Client: The target is a host attachment protein from Chitinibacteraceae, possibly a single domain of it: MTKTWILAADASRARIFEVDGRTRLREIESFAHPEGRAQNREINTDAEGRYNSGSQAQGHSSQPKLDAAQHEAERFSRSLGGYLEQARVEHRYERLCLFAPPRFLGLMRSQLSKEAQRMVQEEVPKDISQLGMQEIADYLKRHGTLH

The starting design is a 94-residue minibinder: SSSREEIRRRLRELIRRLRALARRLEESGDDIARNQATYYLLEAQEALRSGNYDSVLDYLERALRVARENGISDEEVERAIRNARRALDDAPAQ

Modelled complex:
């Protein structure tokens, strides 16, 4: 029986599903990384968001926030890549399909080992991570990943 | 009933305790375990808002399992989860 894993992720959440040959979808594991969202006021770690309330520092004040969000997205992709590598070594999947927004898809690709990359059957630049299980199954059937 | 209100209060405190354990996972450098536990704790919080206390306990047990598999445990939290489950089963209103 060929085990295919589906990673449905964005910078702040990921869900992994297994397809057993063709028709059944089972949730394997799920992850959350709220820091991957670029939401200054809910996520910022400075005690005073006011250090940049003046307009004079606008250019470089925007750069640190974008860098922090990108850093958190890279951090999340690295942890997911580690999980997928461990699962590969344990022979828990033989095929991998990646669904994520374009930028995060590139991050995931860069975090996979060469061995895991060879198992990637499909990369789809679409964020389906927020859909319910039935909606994901329906999407995968329309997309041809699930029969 | 006041007994279900007490259970709800206990569950909120357990979620707080387990969030602290999840932060300890980050300090240990294990991002994947922290990401797993964070998912379960967010689901527990949503279940609490919905009044689905059995689901809260299920998600708390999953978060605790992740922490234990990574060398972080809290026997008082584990015991409190078992006691809360027992209390929920015994509540007069079911």
């Amino acid at each position: 029986m060929t085990k295919t894993w589906i990673l449905a992720a964005d910078a702040s959440r990921a869900r992994i599903f297994e397809v057993d040959g063709r028709t059944r979808l089972r949730e394997i594991e799920s992850f959350a990384h709220p820091e991957g969202r670029a939401q200054n006021r809910e996520i910022n770690t400075d005690a005073e968001g006011r250090y940049n309330s003046g307009s004079q520092a606008q250019g470089h004040s925007s750069q640190p926030k974008l860098d922090a969000a990108q850093h958190e997205a890279e951090r999340f992709s690295r942890s997911l890549g580690g999980y997928l590598e461990q699962a590969r070594v344990e022979h828990r999947y033989e095929r991998l399909c990646l669904f994520a927004p374009p930028r995060f898809l590139g991050l995931m690709r860069s975090q996979l080992s060469k061995e895991a990359q060879r198992m990637v059957q499909e990369e789809v630049p679409k964020d389906i991570s927020q859909l319910g299980m039935q909606e994901i199954a329906d999407y995968l059937k329309r997309h041809g990943t699930l029969h | 009933s006041s007994s279900r209100e007490e259970i709800r209060r206990r569950l909120r405190e357990l979620i707080r305790r387990l969030r602290a354990l999840a932060r300890r996972l980050e300090e240990s450098g294990d991002d994947i375990a922290r990401n797993q536990a964070t998912y379960y704790l967010l689901e527990a919080q949503e279940a609490l808002r919905s009044g689905n206390y059995d689901s809260v306990l299920d998600y708390l047990e999953r978060a605790l399992r992740v922490a234990r598999e990574n060398g972080i445990s809290d026997e008082e939290v584990e015991r409190a989860i078992r006691n809360a489950r027992r209390a929920l089963d015994d509540a007069p209103a079911q």

Where do they meet?

Consultant: The binder's second helix lies against a target strand at Glu29 to Ala32, the adjoining His33 to Glu35, and a target helix bearing Arg75, Phe76, Ser79 and Tyr83. All structures and binding effects here are computed predictions, with no experimental measurement behind them.

Client: Let's say residues are the binder's unless we call them the target's. The first step changes threonine 38 to glycine and tyrosine 39 to serine.

Consultant: Thr38 rests on target Ala32 and Pro34, and Tyr39 on target Ser30, Phe31 and Ala32. The pair is predicted to diminish binding sharply. No reliable pose emerges, perhaps because two neighboring supports vanish together.

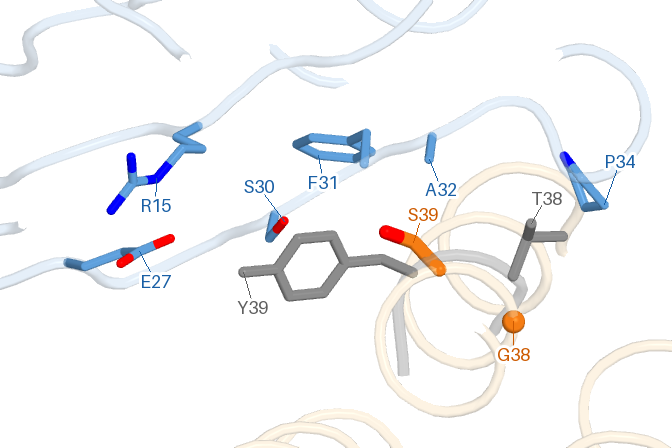
Threonine 38 to glycine and tyrosine 39 to serine near target Phe31, Ala32 and Pro34, with old side chains gray, new ones orange and target residues blue. In every panel, a dashed line is a polar contact in that particular model; the text counts only contacts that most of the models share.

Client: What about tyrosine 40 to tryptophan with leucine 42 to methionine?

Consultant: Tyr40 hydrogen-bonds to target Glu29, while Leu42 grazes target Ala32 and Pro34. This step is favored by the calculation and becomes the current lead. Trp40 has no steady partner, but Met42 settles against target Pro34. Its flexible chain may fit better, though neither change is tested alone.

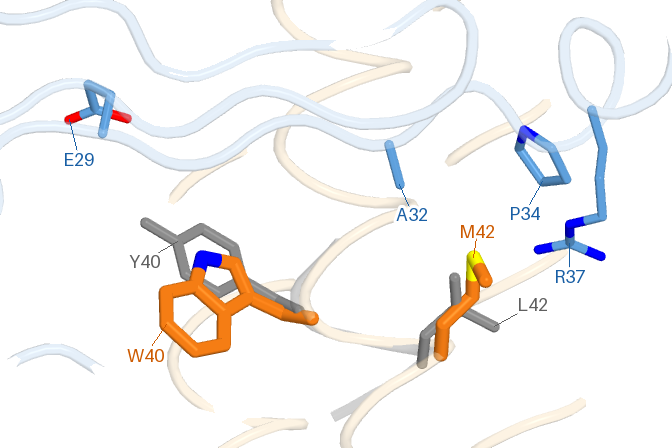
Tyrosine 40 to tryptophan and leucine 42 to methionine, with target Glu29 and Pro34.

Client: Isoleucine 32 to valine and methionine 42 to tyrosine?

Consultant: Ile32 sits against target Ser79 and Tyr83, and Met42 against target Pro34. The result is inferior by the score. Both replacements keep those partners, so the contacts don't explain the drop.

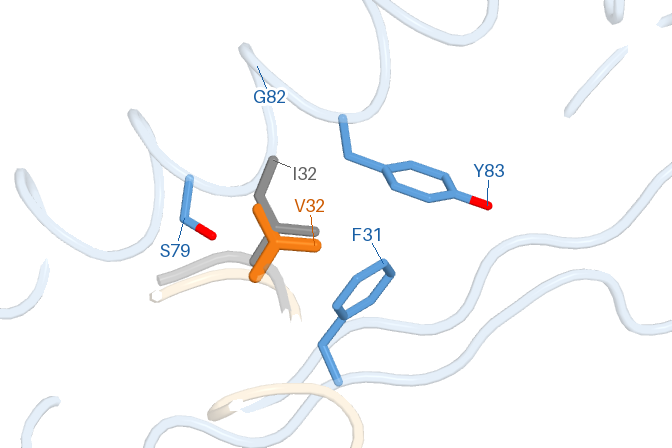
Isoleucine 32 to valine beside target Ser79 and Tyr83.

Client: How about tyrosine 39 to glycine with arginine 49 to lysine?

Consultant: Tyr39 covers target Ser30 to Ala32; Arg49 has no lasting contact. The changes are expected to enhance affinity, and both enter the current lead. Gly39's backbone hydrogen-bonds to target Ser30, and Trp40 now lies along target Glu27, Ile28 and Glu29. Lys49 stays unengaged. Removing the ring probably lets the helix approach the strand, outweighing the loss of Glu26's salt bridge to target Arg75 and Met42's contact with target Pro34.

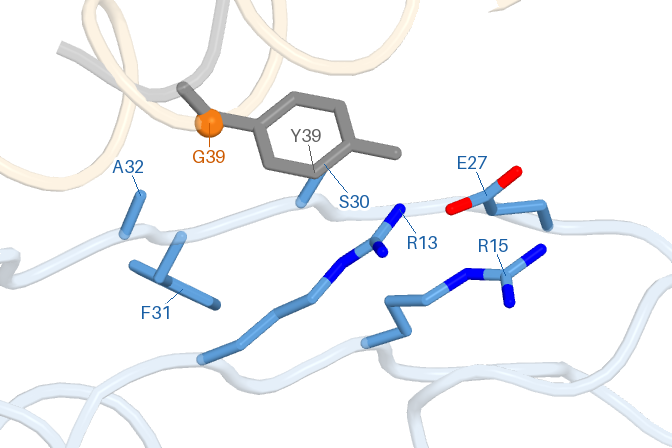
Tyrosine 39 to glycine opposite target Ser30, Phe31 and Ala32.

Client: And isoleucine 32 to asparagine with methionine 42 to tyrosine?

Consultant: In the current lead, Ile32 touches target Phe31, Ser79 and Tyr83, and Met42 leans on target Arg13. The calculation strongly disfavors this pair, giving no trustworthy placement. A polar amide may suit that aromatic patch poorly, although Tyr42 could share the blame.

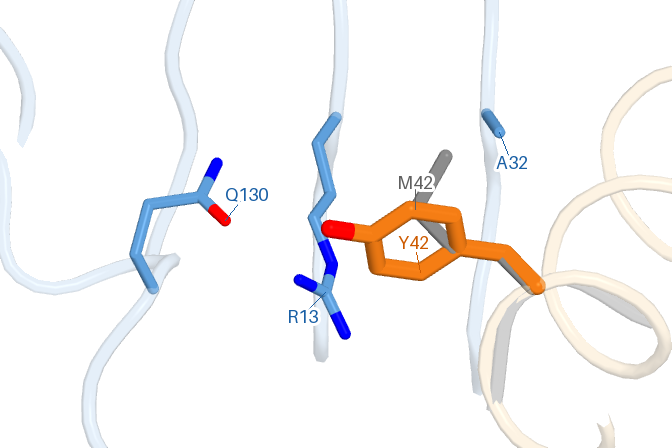
Methionine 42 to tyrosine near target Arg13, with the variant laid onto the earlier pose.

Client: What happens with aspartate 31 to proline and glutamate 46 to aspartate?

Consultant: Asp31 forms a salt bridge with target Arg75, and Glu46 with target Arg13. Predicted binding is about the same, so the current lead stays. Both bridges go, as does Asn35's hydrogen bond to target Ser79, which Pro31 only brushes. These links may contribute little on balance.

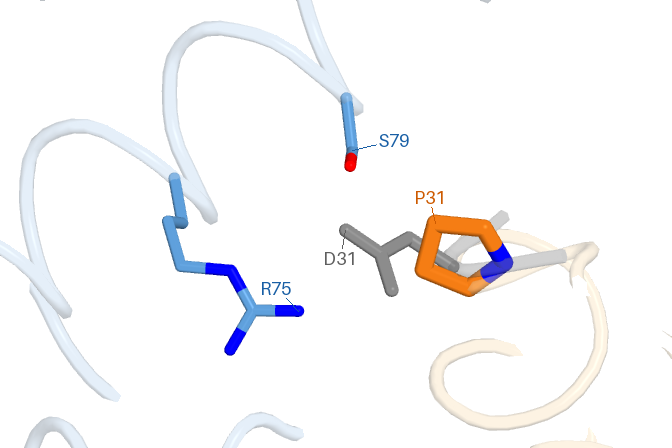
Aspartate 31 to proline near target Arg75 and Ser79.

Client: Asparagine 35 to leucine, plus glycine 39 to tyrosine?

Consultant: Asn35 nestles against target Phe31 and Phe76 and hydrogen-bonds to target Ser79 and, backbone to backbone, Ala32. Gly39 bonds to target Ser30. This step is expected to reduce affinity. Leu35 keeps the aromatic contacts and backbone bond, and Tyr39 regains its old partners, but Trp40 comes off the strand. That suggests the tyrosine props the helix away.

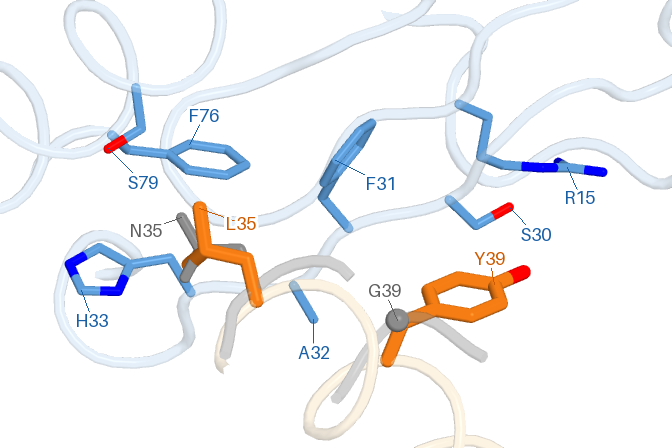
Asparagine 35 to leucine and glycine 39 to tyrosine, with target Ser30, Phe31 and Phe76.

Client: What of glycine 39 to threonine and glutamate 43 to asparagine?

Consultant: Both original residues hydrogen-bond to target Ser30. Glu43 also pairs with target Arg13 and Arg15, despite the like charge of target Glu27 nearby. The variant is far inferior by the score and has no dependable pose. Crowding at 39, lost charge pairing at 43, or both could be responsible.

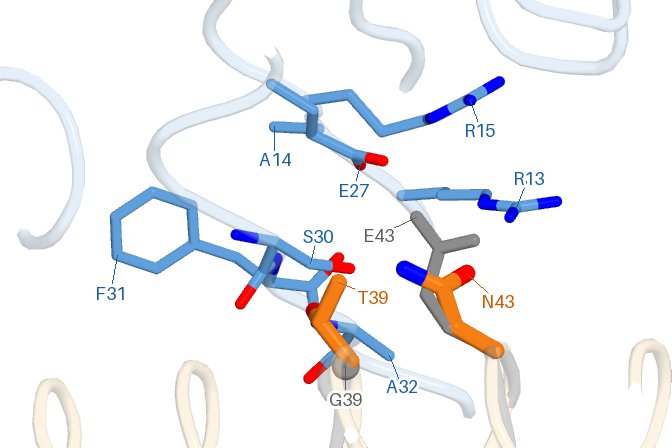
Glycine 39 to threonine and glutamate 43 to asparagine near target Arg13, Arg15 and Ser30, overlaid on the earlier pose.

Client: Glutamate 5 to arginine with glutamine 36 to arginine?

Consultant: Glu5 makes no steady contact; Gln36 hydrogen-bonds to target Glu29 and touches target Phe31. This is predicted to boost binding, and the current lead takes both changes. Arg36 forms a salt bridge with target Glu29 and lies against target Phe31 and Tyr83. Asn35 and Arg62 gain hydrogen bonds to the target backbone at Ala32 and Glu27, respectively. Since Arg5 stays out of contact, Arg36's reach and charge are the likelier cause.

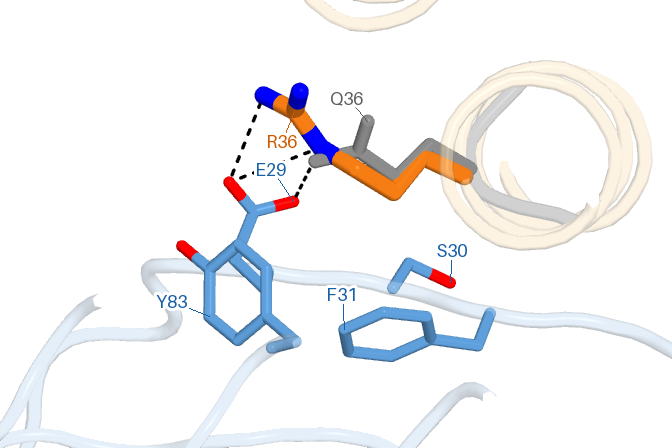
Glutamine 36 to arginine among target Glu29, Phe31 and Tyr83.

Client: How do asparagine 35 to phenylalanine and arginine 36 to asparagine fare?

Consultant: Asn35 engages target Phe31, Ala32, Phe76 and Ser79, while Arg36 spans target Glu29, Phe31 and Tyr83. The step is heavily disfavored by the calculation. The binder shifts: Phe35 meets target His33, Arg75, Phe76 and Ser79 without the bonds to target Ala32, and Asn36 retains only target Phe31. The ring may displace the helix just as the salt bridge at 36 is lost.

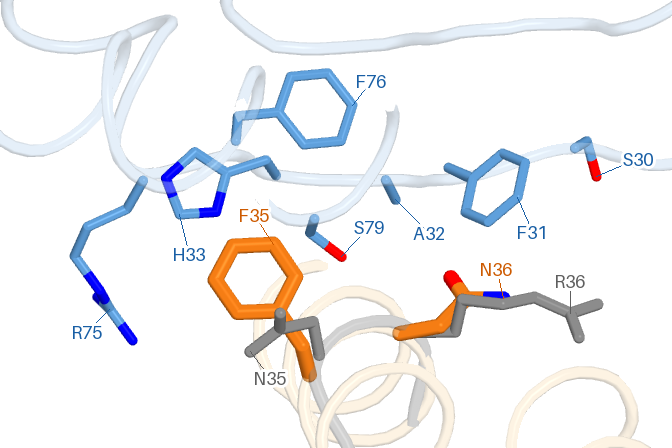
Asparagine 35 to phenylalanine and arginine 36 to asparagine near target Phe31 and Phe76, with the old binder laid onto the new pose.

Client: Arginine 34 to serine and glycine 39 to glutamate?

Consultant: Arg34 hydrogen-bonds to target His33 and pairs with target Glu35, though it sits near the positive target Arg75. Gly39 holds target Ser30. Affinity is expected to be greatly reduced, and the pose becomes uncertain. Glutamate plausibly lacks room against the strand, but Ser34's share can't be separated.

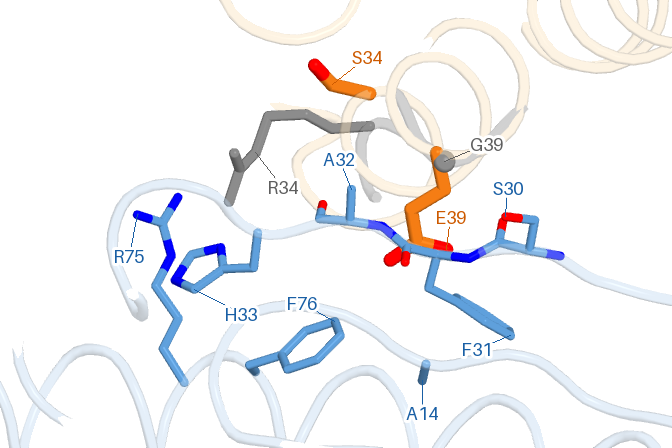
Arginine 34 to serine and glycine 39 to glutamate near target Ser30 and His33, overlaid on the earlier pose.

Client: What about aspartate 31 to asparagine with threonine 38 to isoleucine?

Consultant: Asp31 pairs with target Arg75, and Thr38 contacts target Ala32 and Pro34. The calculation disfavors this step. Asn31 merely skims the arginine, Ile38 keeps only the alanine, and hydrogen bonds to target His33 and Ser79 disappear. Losing Asp31's bridge is tolerated in the proline step, so a poorer fit at 38 seems more likely.

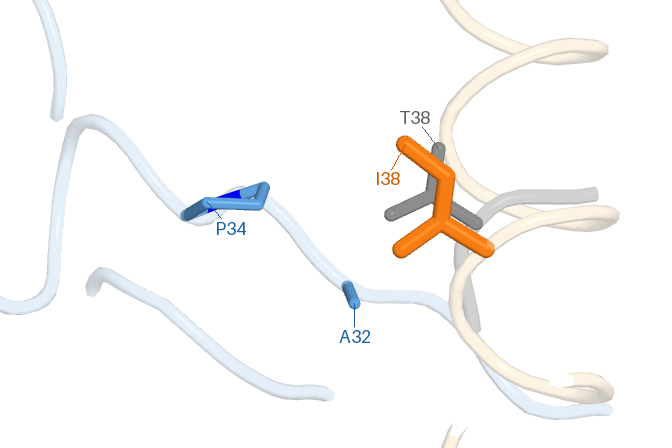
Threonine 38 to isoleucine beside target Ala32 and Pro34.

Client: Arginine 34 to tryptophan and arginine 62 to alanine?

Consultant: Arg34 engages target His33 and Glu35; Arg62 reaches from the third helix to the backbone of target Glu27. The result is about level by the score, and neither change is kept. Ala62 loses contact, while Trp34 rests on target His33 and Pro34. New packing may offset the lost polar links.

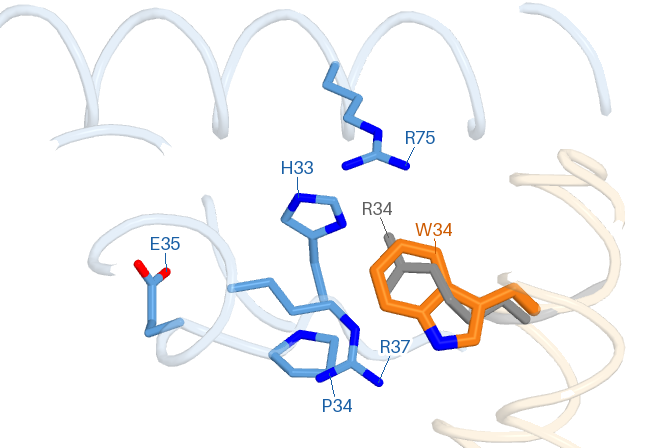
Arginine 34 to tryptophan near target His33, Pro34 and Glu35.

Client: And asparagine 35 to glutamine with serine 50 to alanine?

Consultant: Asn35 lies against target Phe31 and Phe76, bonding to target Ala32 and Ser79; Ser50 has no regular partner. The calculation shows no clear preference, so the current lead stands. Ala50 remains unengaged. Gln35 preserves most contacts and hydrogen-bonds to target His33, suggesting that a slightly longer amide fits.

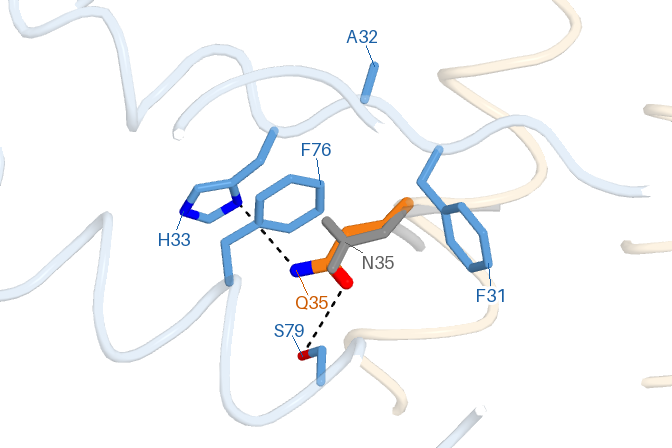
Asparagine 35 to glutamine among target Phe31, His33, Phe76 and Ser79.

Client: Asparagine 35 to leucine with threonine 38 to asparagine?

Consultant: Asn35 has those same partners, and Thr38 rests on target Ala32 and Pro34. Expected affinity is essentially unchanged, and the pair isn't adopted. Asn38 keeps both contacts; Leu35 keeps the aromatic packing and backbone bond. The amide's hydrogen bonds at 35 thus look replaceable, which points to Tyr39 as the problem in the earlier leucine step.

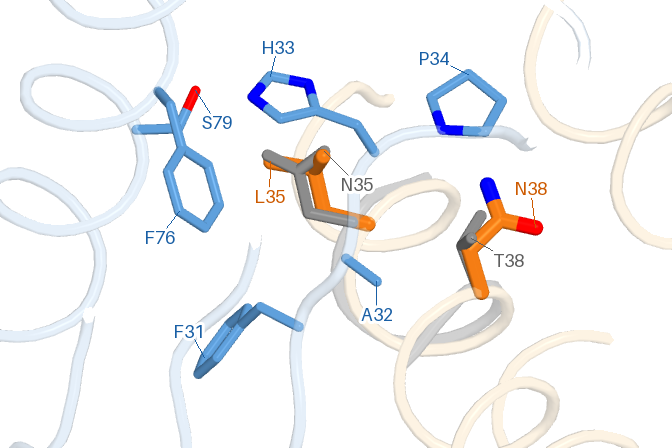
Asparagine 35 to leucine and threonine 38 to asparagine, with target Phe31, Ala32, Pro34 and Phe76.

Client: What comes of asparagine 35 to tryptophan and methionine 42 to glutamate?

Consultant: Asn35 sits by target Phe31 and Phe76, and Met42 on target Arg13. Together the changes are predicted to diminish binding. Trp35 spreads over target Ala32, His33, Arg75, Phe76 and Ser79, and Glu42 touches target Ala32 and pairs with target Arg37. However, Ile32 loses its packing against target Tyr83, and Arg36 against target Glu29. The large ring may gain contacts at its neighbors' expense, though Glu42 could also matter.

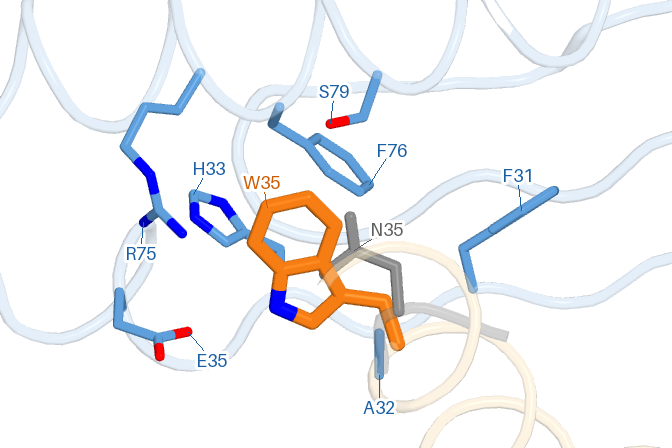
Asparagine 35 to tryptophan near target His33, Arg75, Phe76 and Ser79.

Client: Threonine 38 to tyrosine with tryptophan 40 to histidine?

Consultant: Thr38 meets target Ala32 and Pro34, and Trp40 covers target Glu27 through Ser30. By the score, this variant is inferior. Tyr38 keeps both partners, but His40 offers only a hydrogen bond to target Glu29, and Arg62 releases target Glu27. Losing tryptophan's broad face is a plausible cost; bulk at 38 may add to it.

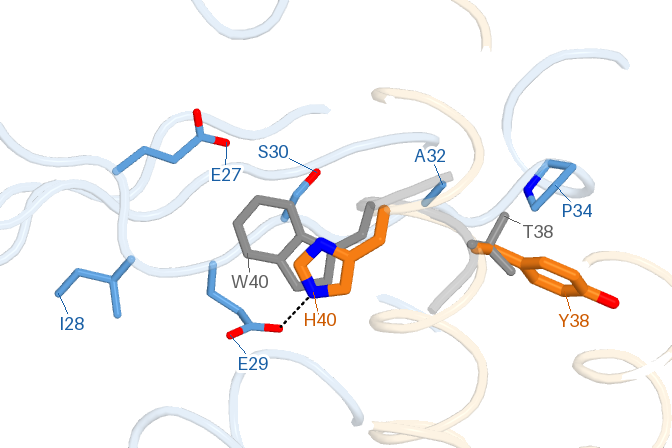
Threonine 38 to tyrosine and tryptophan 40 to histidine along target Glu27 to Ser30, Ala32 and Pro34.

Client: Which design is best overall?

Consultant: The current lead, carrying Arg5, Arg36, Gly39, Trp40, Met42 and Lys49, is far superior to the start by the score: SSSRREIRRRLRELIRRLRALARRLEESGDDIARNRATGWLMEAQEALKSGNYDSVLDYLERALRVARENGISDEEVERAIRNARRALDDAPAQ

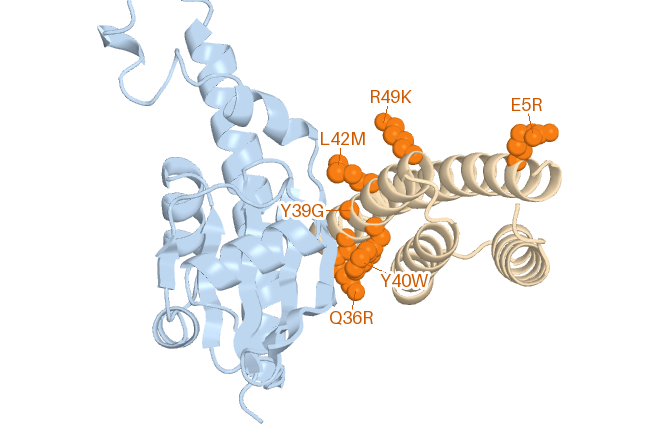
The final complex, with the target pale blue, the binder pale orange and side chains that differ from the start as orange spheres.

Client: So what does this target want from a binder?

Consultant: The predictions favor a helix lying close along the target strand, with glycine at 39 making room and tryptophan at 40 covering target Glu27 to Ser30. They favor hydrophobic isoleucine at 32 by target Tyr83 and a long, positive arginine at 36 by target Glu29. The preferred design also has flexible Met42, and acidic Glu43 facing target Arg13 and Arg15. Position 35 suits a medium side chain, such as asparagine, glutamine or leucine, that preserves the backbone bond to target Ala32. Position 38 accepts small, polar threonine or asparagine, while 31, 34, 46 and 62 appear more forgiving.

The predictions argue against adding a side chain at 39, large rings at 35, smaller or polar residues at 32, and tyrosine at 42. Because the changes come in pairs, each of these preferences remains an inference.